Target, a bacterial glyoxalase: MIAGLHHVQITIPTGTEEEAINFYCNCLQLSLEPRPDSLADRGGFWLNAGDRNIHVGVEDGINRHASKAHVAYRVFNLETCRKQLESQQVETLAGVSIPGVKRLECRDPFGNRVELVEDPRMG

Starting binder, a nanobody numbered sequentially along its chain: QVQLQESGGGLVQAGGSLRLSCAASERLSDKYSVGWFRQAPGREREFLAQITLRLGIPYYAESVKDRTTISRDNAKNTVYLEMNNLNADDTGIYFCAATKSLITDRPEKYDYWGQGTQVTVSS

Backbone model:
């Protein structure tokens, strides 16, 4: 049966890879993950999010702002992340309160919902 | 034929800074990114940083991102690398290179390479 999560895919519009790199790598501090040469001619790229990879694919015609679907990322310090996002003029929202959980939400430049959840015990 | 030329190398004291320039002999298409690598004697080339020419989006190696800035001046066909708080491990030959891959830290994906400039960090 299922043994766990292997990776997650998100999508961005055609031709927006630079904007995505700036958001996910420079703002959120994820790293590039090498992608097989067999995929070299496709748009997109892969990211390392610590214990899992994120596959960034290309997809047009999606109303991302209308979707509830999203990825939640674990972070060491939520306030540090909030300050970084705000310094890049990314609006943050507290979202619905969940007892015992420090979290916030934002949108990437394309409308993908992004959730950040604090777990200071992460190594 | 595009030729890349590094400058700004030389002897630097430990704790000091370097500012390298990578000048292109003619304007590169904005489809290119320019990266910086370095090579210590007996070691493989190490990726340091890359910047896209269209939007100027930087990408840094994790090991140096806290003390490194890459920038571009498209009017001068020049890309700059600034690195602070140097130590002996920063000694090596620094190369700039250009690639049509939007984001890559793999040397084999770079099409044009400069001759390299020596940086030596003394204690």
């Amino acid at each position: 049966m299922i043994a766990g999560l292997h990776h997650v895919q998100i999508t961005i519009p055609t031709g927006t890879e630079e904007e995505a790199i700036n958001f996910y790598c420079n703002c959120l501090q994820l790293s590039l993950e090498p992608r097989p040469d067999s995929l070299a001619d496709r748009g997109g790229f892969w990211l390392n999010a610590g214990d899992r990879n994120i596959h960034v694919g290309v997809e047009d015609g999606i109303n991302r702002h209308a979707s509830k679907a999203h990825v939640a990322y674990r972070v060491f310090n939520l306030e540090t992340c909030r300050k970084q996002l705000e310094s890049q003029q990314v609006e943050t929202l507290a979202g619905v309160s969940i007892p015992g959980v420090k979290r916030l939400e934002c949108r990437d430049p394309f409308g993908n919902r992004v959730e950040l959840v604090e777990d200071p015990r992460m190594g | 034929q595009v030729q890349l030329q590094e400058s700004g190398g030389g002897l630097v004291q430990a704790g000091g800074s370097l500012r390298l320039s990578c000048a292109a002999s003619e304007r590169l298409s904005d489809k290119y990114s320019v990266g910086w690598f370095r090579q210590a004697p007996g070691r493989e080339r190490e990726f340091l940083a890359q910047i896209t020419l269209r939007l100027g989006i930087p990408y840094y190696a994790e090991s140096v991102k806290d003390r490194t800035t890459i920038s571009r001046d498209n009017a001068k066909n020049t890309v700059y690398l600034e690195m602070n708080n140097l130590n002996a491990d920063d000694t090596g030959i620094y190369f700039c290179a250009a690639t049509k891959s939007l984001i890559t830290d793999r040397p084999e994906k770079y099409d044009y390479w400069g001759q390299g400039t020596q940086v030596t960090v003394s204690s």

The site centred on a target helix carrying acidic E17, E18 and E19, followed by I21, N22, C25 and N26, with L32, D37 and F45 nearby. The binder met it with CDR2 and CDR3. All structures and outcomes here were computed, and none was measured experimentally.

Round 1 was Y59F in CDR2. The binder's tyrosine lay against target C25 and L32 and hydrogen-bonded to the L32 backbone. The complex was predicted to be about as stable as before, so the parent stayed. F59 kept only the L32 packing, and binder P58, I103 and K109 also lost contacts. The ring apparently sufficed without its hydroxyl.

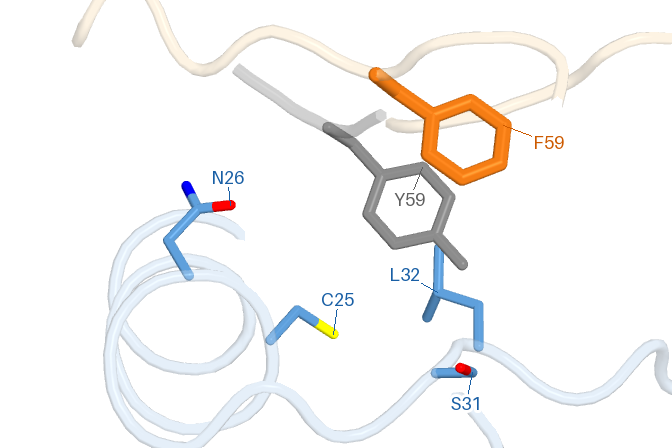
Y59F beside target C25, N26, S31 and L32, with the old side chain gray, the new one orange and target residues blue. Dashes in these pictures mark polar contacts in a single prediction; the text counts only contacts that most of the models share.

Round 2 tried P58Y, replacing a CDR2 proline whose backbone hydrogen-bonded to target N26. Predicted binding was far inferior to the parent's. The variant could not be placed reliably on the target. Proline restricts the backbone, so it may have been holding the loop in shape.

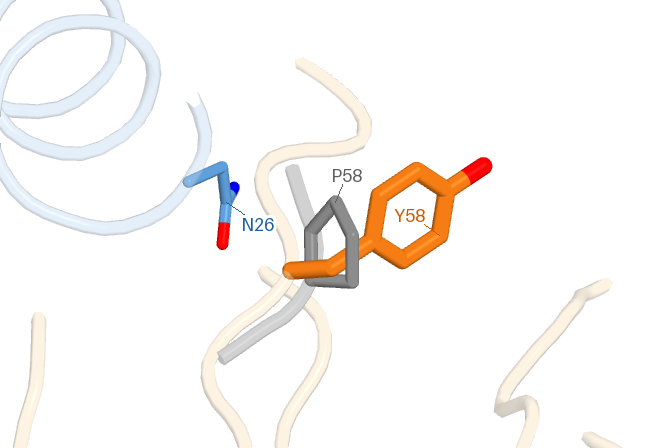
P58Y laid onto the parent's pose, near target N26.

Round 3 put arginine at the same N26-bonding position, P58R. The model indicated a weaker interface. It gave no trustworthy arrangement, and a long, charged side chain presumably could not replace the proline's constraint.

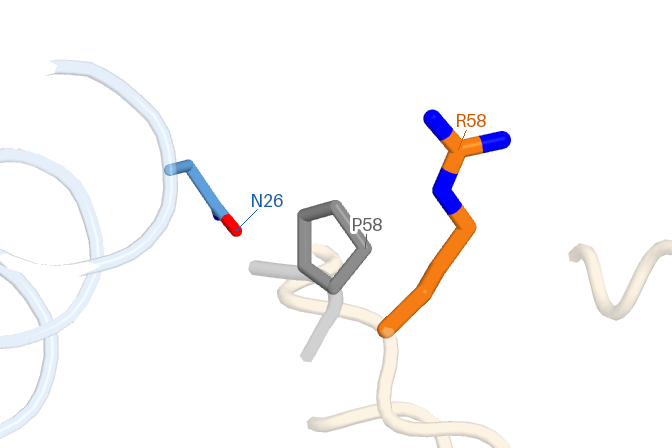
P58R near target N26.

In round 4, I57N replaced a CDR2 isoleucine resting against target E18 and N22. The binder was expected to hold more loosely. Its placement became uncertain. Even polar target residues offer carbon atoms to pack against, and asparagine probably covered them less well.

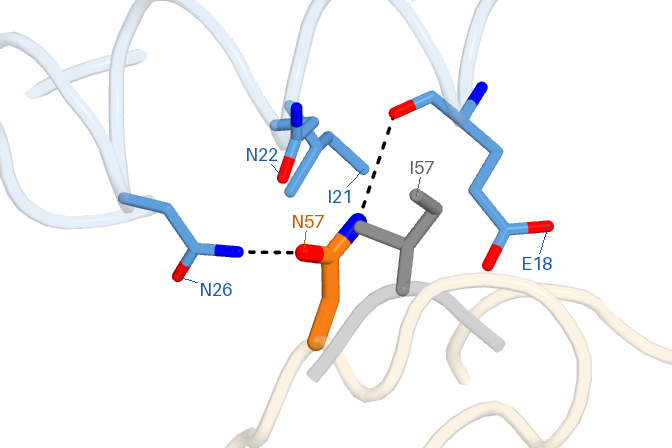
I57N among target E18, I21, N22 and N26.

Round 5 moved to CDR3 with I103L, where the isoleucine touched target I21 and L32. The variant was predicted to associate about as readily as the parent and was not kept. Leucine reached the same two residues, suggesting that this hydrophobic patch tolerated a shifted branch point.

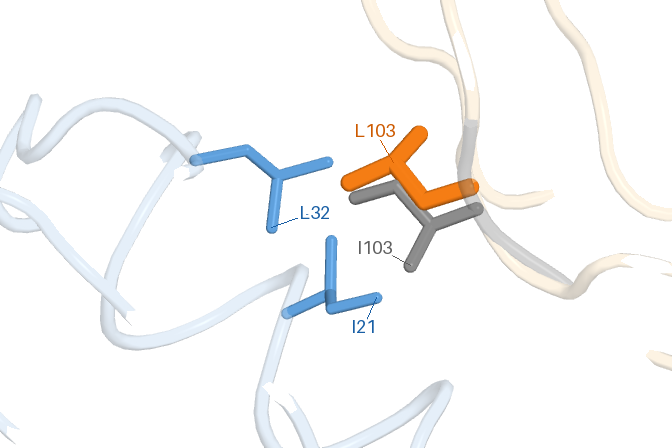
I103L with target I21 and L32.

Round 6, R106Y, replaced a CDR3 arginine that formed a salt bridge with target D37. In the model it looked neither better nor worse, and the starting design remained the parent. Y106 leaned on D37, while binder K109 gained contact with target A40 and a salt bridge to D41. However, binder E108 approached the like-charged D37, and CDR2 lost contacts with N22, C25 and N26. Gains and losses may have cancelled.

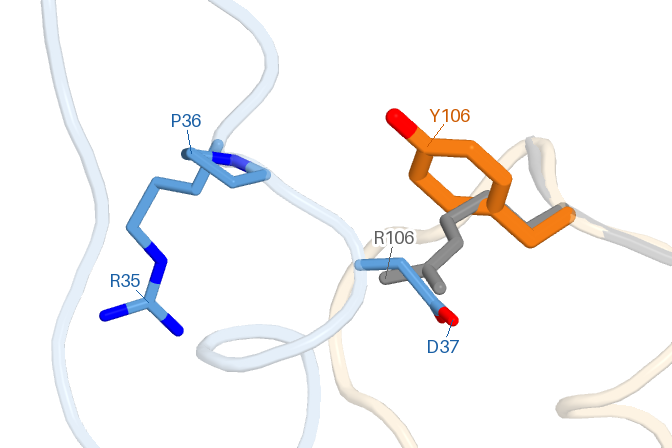
R106Y near target R35, P36 and D37, with the parent laid onto the new pose.

Round 7 was P58F, again at the proline bonded to target N26. The computed complex was much less stable. No dependable binding mode emerged. The resemblance to P58Y suggested that aromatic bulk added to the cost of losing proline, with or without a hydroxyl.

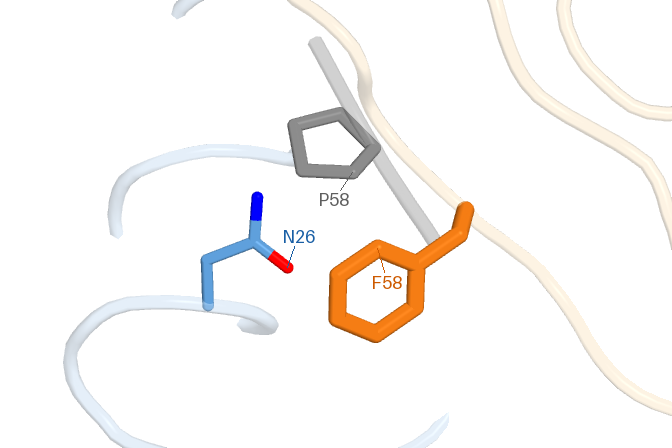
P58F near target N26.

Round 8, R54G, removed a CDR2 side chain that formed a salt bridge with target E18. Modelled binding fell far below the parent's. The variant had no convincing position on the target. Lost charge, lost bulk or a floppier backbone could each have contributed.

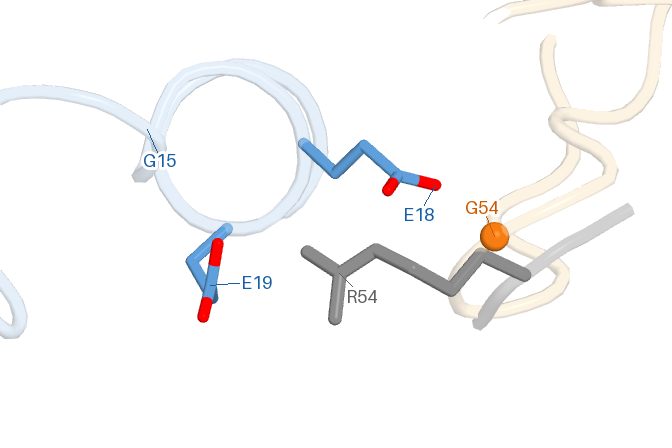
R54G facing target G15, E18 and E19.

Round 9 tested P58L at the binder's link to target N26. The model reported a weakened interface. Placement was again unreliable. Aliphatic, aromatic and charged replacements had all fallen short, which pointed to proline's backbone geometry as the useful feature.

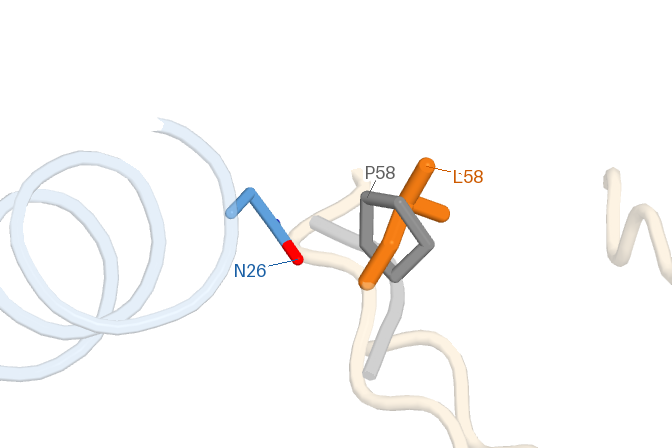
P58L laid onto the parent's pose, near target N26.

Round 10 shortened the arginine paired with target E18, as R54A. The binder was predicted to bind much more loosely, and no credible complex was found. Since alanine is less flexible than glycine, the missing side chain seemed a better explanation for both results than backbone freedom.

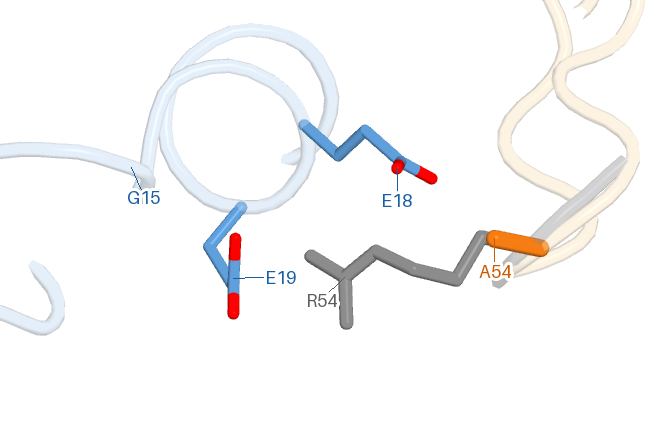
R54A laid onto the parent's pose, with target G15, E18 and E19.

Round 11 replaced that same partner of E18 with histidine, R54H. The variant was expected to associate about as readily as the parent, which was retained. H54 only grazed E18, so the salt bridge appeared dispensable. A sizeable polar side chain may have been enough, although the contacts did not show why.

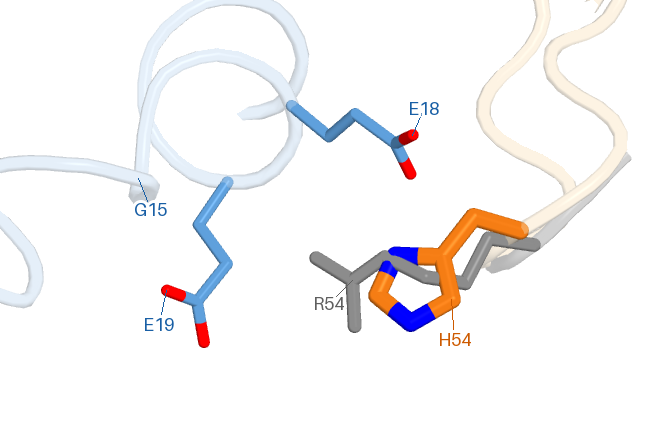
R54H facing target G15, E18 and E19.

Round 12 was D105P, at a CDR3 aspartate with no lasting target contact. It looked like a better binder in the model and became the parent. P105 made no lasting contact either. It may have stiffened the loop, or helped by removing a negative charge near an acidic site.

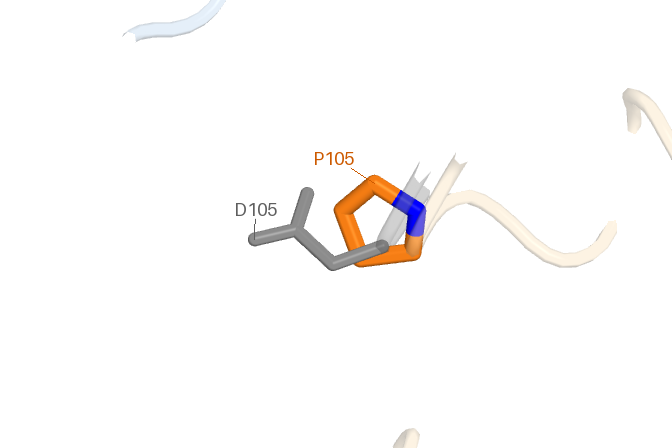
D105P, with no target residue close enough to draw.

Round 13 added L102F to the new parent. This CDR3 leucine had nestled against target E17, E18 and I21 in the starting complex. The predicted complex was far less stable. It lacked a well-defined arrangement, plausibly because the rigid ring did not fit leucine's space against the helix.

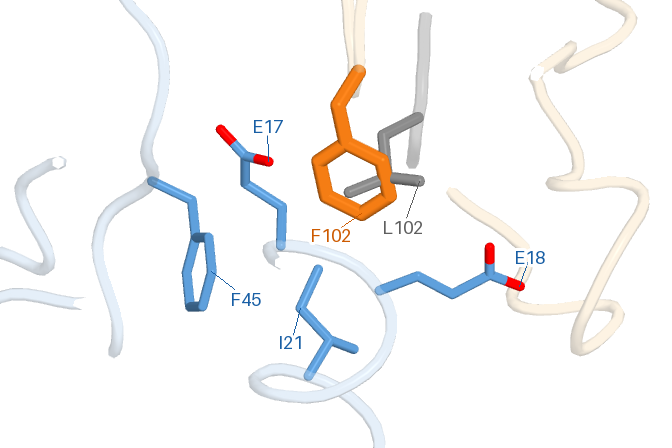
L102F among target E17, E18, I21 and F45.

Round 14 tried D30S in CDR1, where the aspartate had no steady contact with the target. Computed binding was essentially indistinguishable from the parent's, and the substitution was dropped. Serine also stayed clear of the target, so removing a negative charge this far out seemed to matter little.

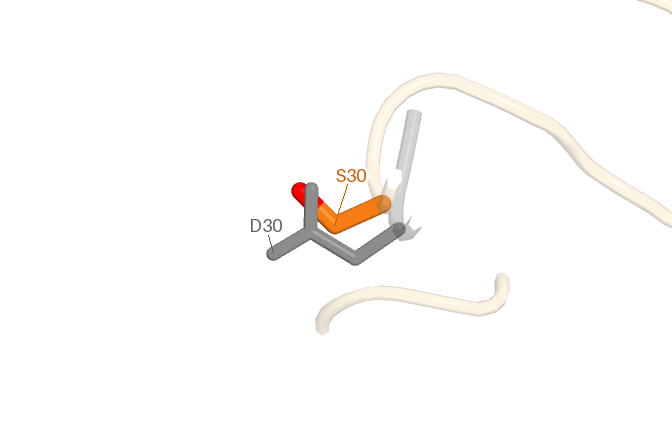
D30S, with no target residue close enough to draw.

Round 15, Y59E, replaced the ring that covered target C25 and L32 and bonded to the L32 backbone. The model showed a greatly weakened interface, with no reliable placement. Unlike phenylalanine, glutamate would have brought a charge onto a nonpolar patch while removing the aromatic surface.

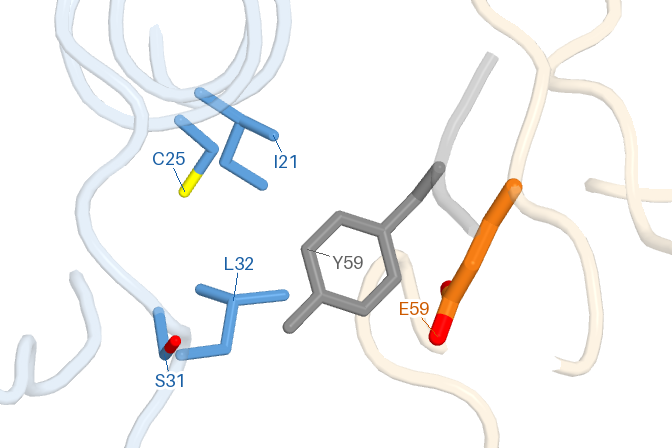
Y59E with target I21, C25, S31 and L32.

Round 16 was I103V, trimming one carbon from the side chain that touched target I21 and L32. The binder was predicted to hold more tightly, and D105P+I103V became the parent. Valine touched the same two residues, so the contacts did not explain the gain. Given the neutral result with leucine, a smaller side chain may simply have fitted more comfortably.

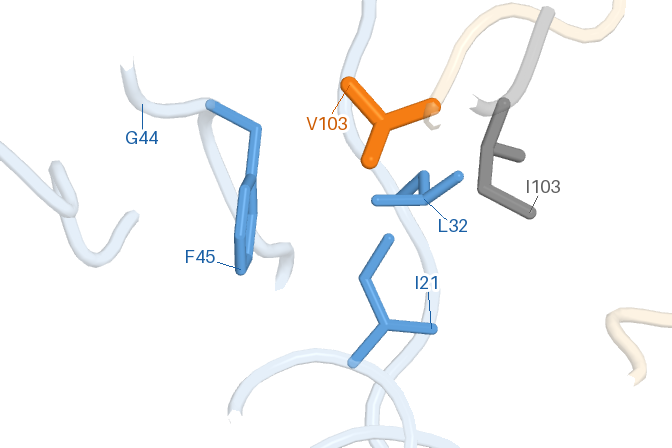
I103V with target I21, L32, G44 and F45.

Round 17 introduced S101D at a CDR3 serine that made no steady target contact. The variant was predicted to associate far more readily and was carried forward. D101 did not engage the target either, but its neighbours changed partners. V103 left target I21 and L32 for E17, and P105 settled against L32. The aspartate probably acted by reshaping the loop, since an extra negative charge would not itself favor this acidic surface.

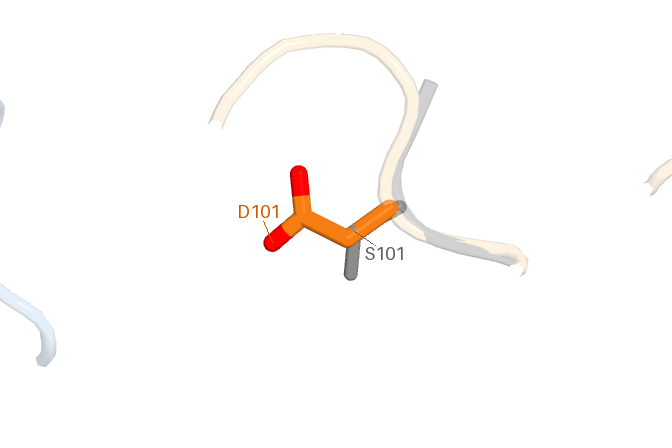
S101D, with no target residue close enough to draw.

Round 18 tested Y59D. By now the tyrosine touched target I21 as well as C25 and L32, and still bonded to the L32 backbone. The variant looked like a far worse binder in the model and was discarded. It could not be positioned with any certainty. As with glutamate, a carboxylate was probably a poor substitute for a ring on this hydrophobic patch.

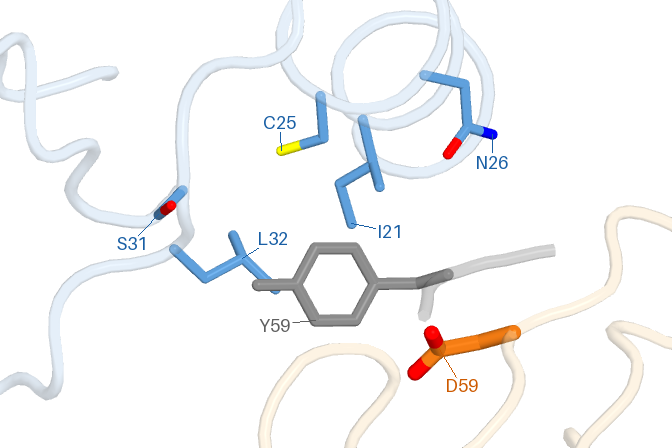
Y59D with target I21, C25, N26, S31 and L32.

The best design overall was S101D+I103V+D105P, predicted to bind far better than the start, with a confidently modelled interface.

Its sequence: QVQLQESGGGLVQAGGSLRLSCAASERLSDKYSVGWFRQAPGREREFLAQITLRLGIPYYAESVKDRTTISRDNAKNTVYLEMNNLNADDTGIYFCAATKDLVTPRPEKYDYWGQGTQVTVSS

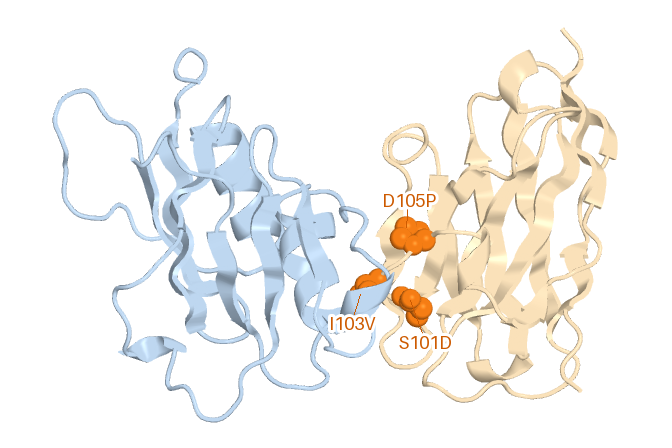
The final complex, with the target pale blue, the binder pale orange and the substituted side chains as orange spheres.

Taken together, the predictions favored keeping CDR2 intact. Binder T52, R54, L55 and I57 surrounded target E18, with R54 also forming a salt bridge to E19 in the final complex. Position 54 wanted a substantial side chain, arginine or histidine, and position 57 preferred isoleucine to asparagine. Proline suited 58, next to target N26. Position 59 needed an aromatic ring over target I21, C25 and L32, and its hydroxyl appeared optional.

In CDR3, the predictions favored leucine at 102 against E18, a compact valine at 103 against E17 and F45, and proline at 105 against L32. Aspartate at 101 helped without touching the target, though it was tested only alongside V103 and P105. R106 and K109 paired with target D37, where tyrosine at 106 was tolerated. The substitutions to avoid were glycine or alanine at 54, asparagine at 57, any of the tested replacements for P58, acids at 59 and phenylalanine at 102.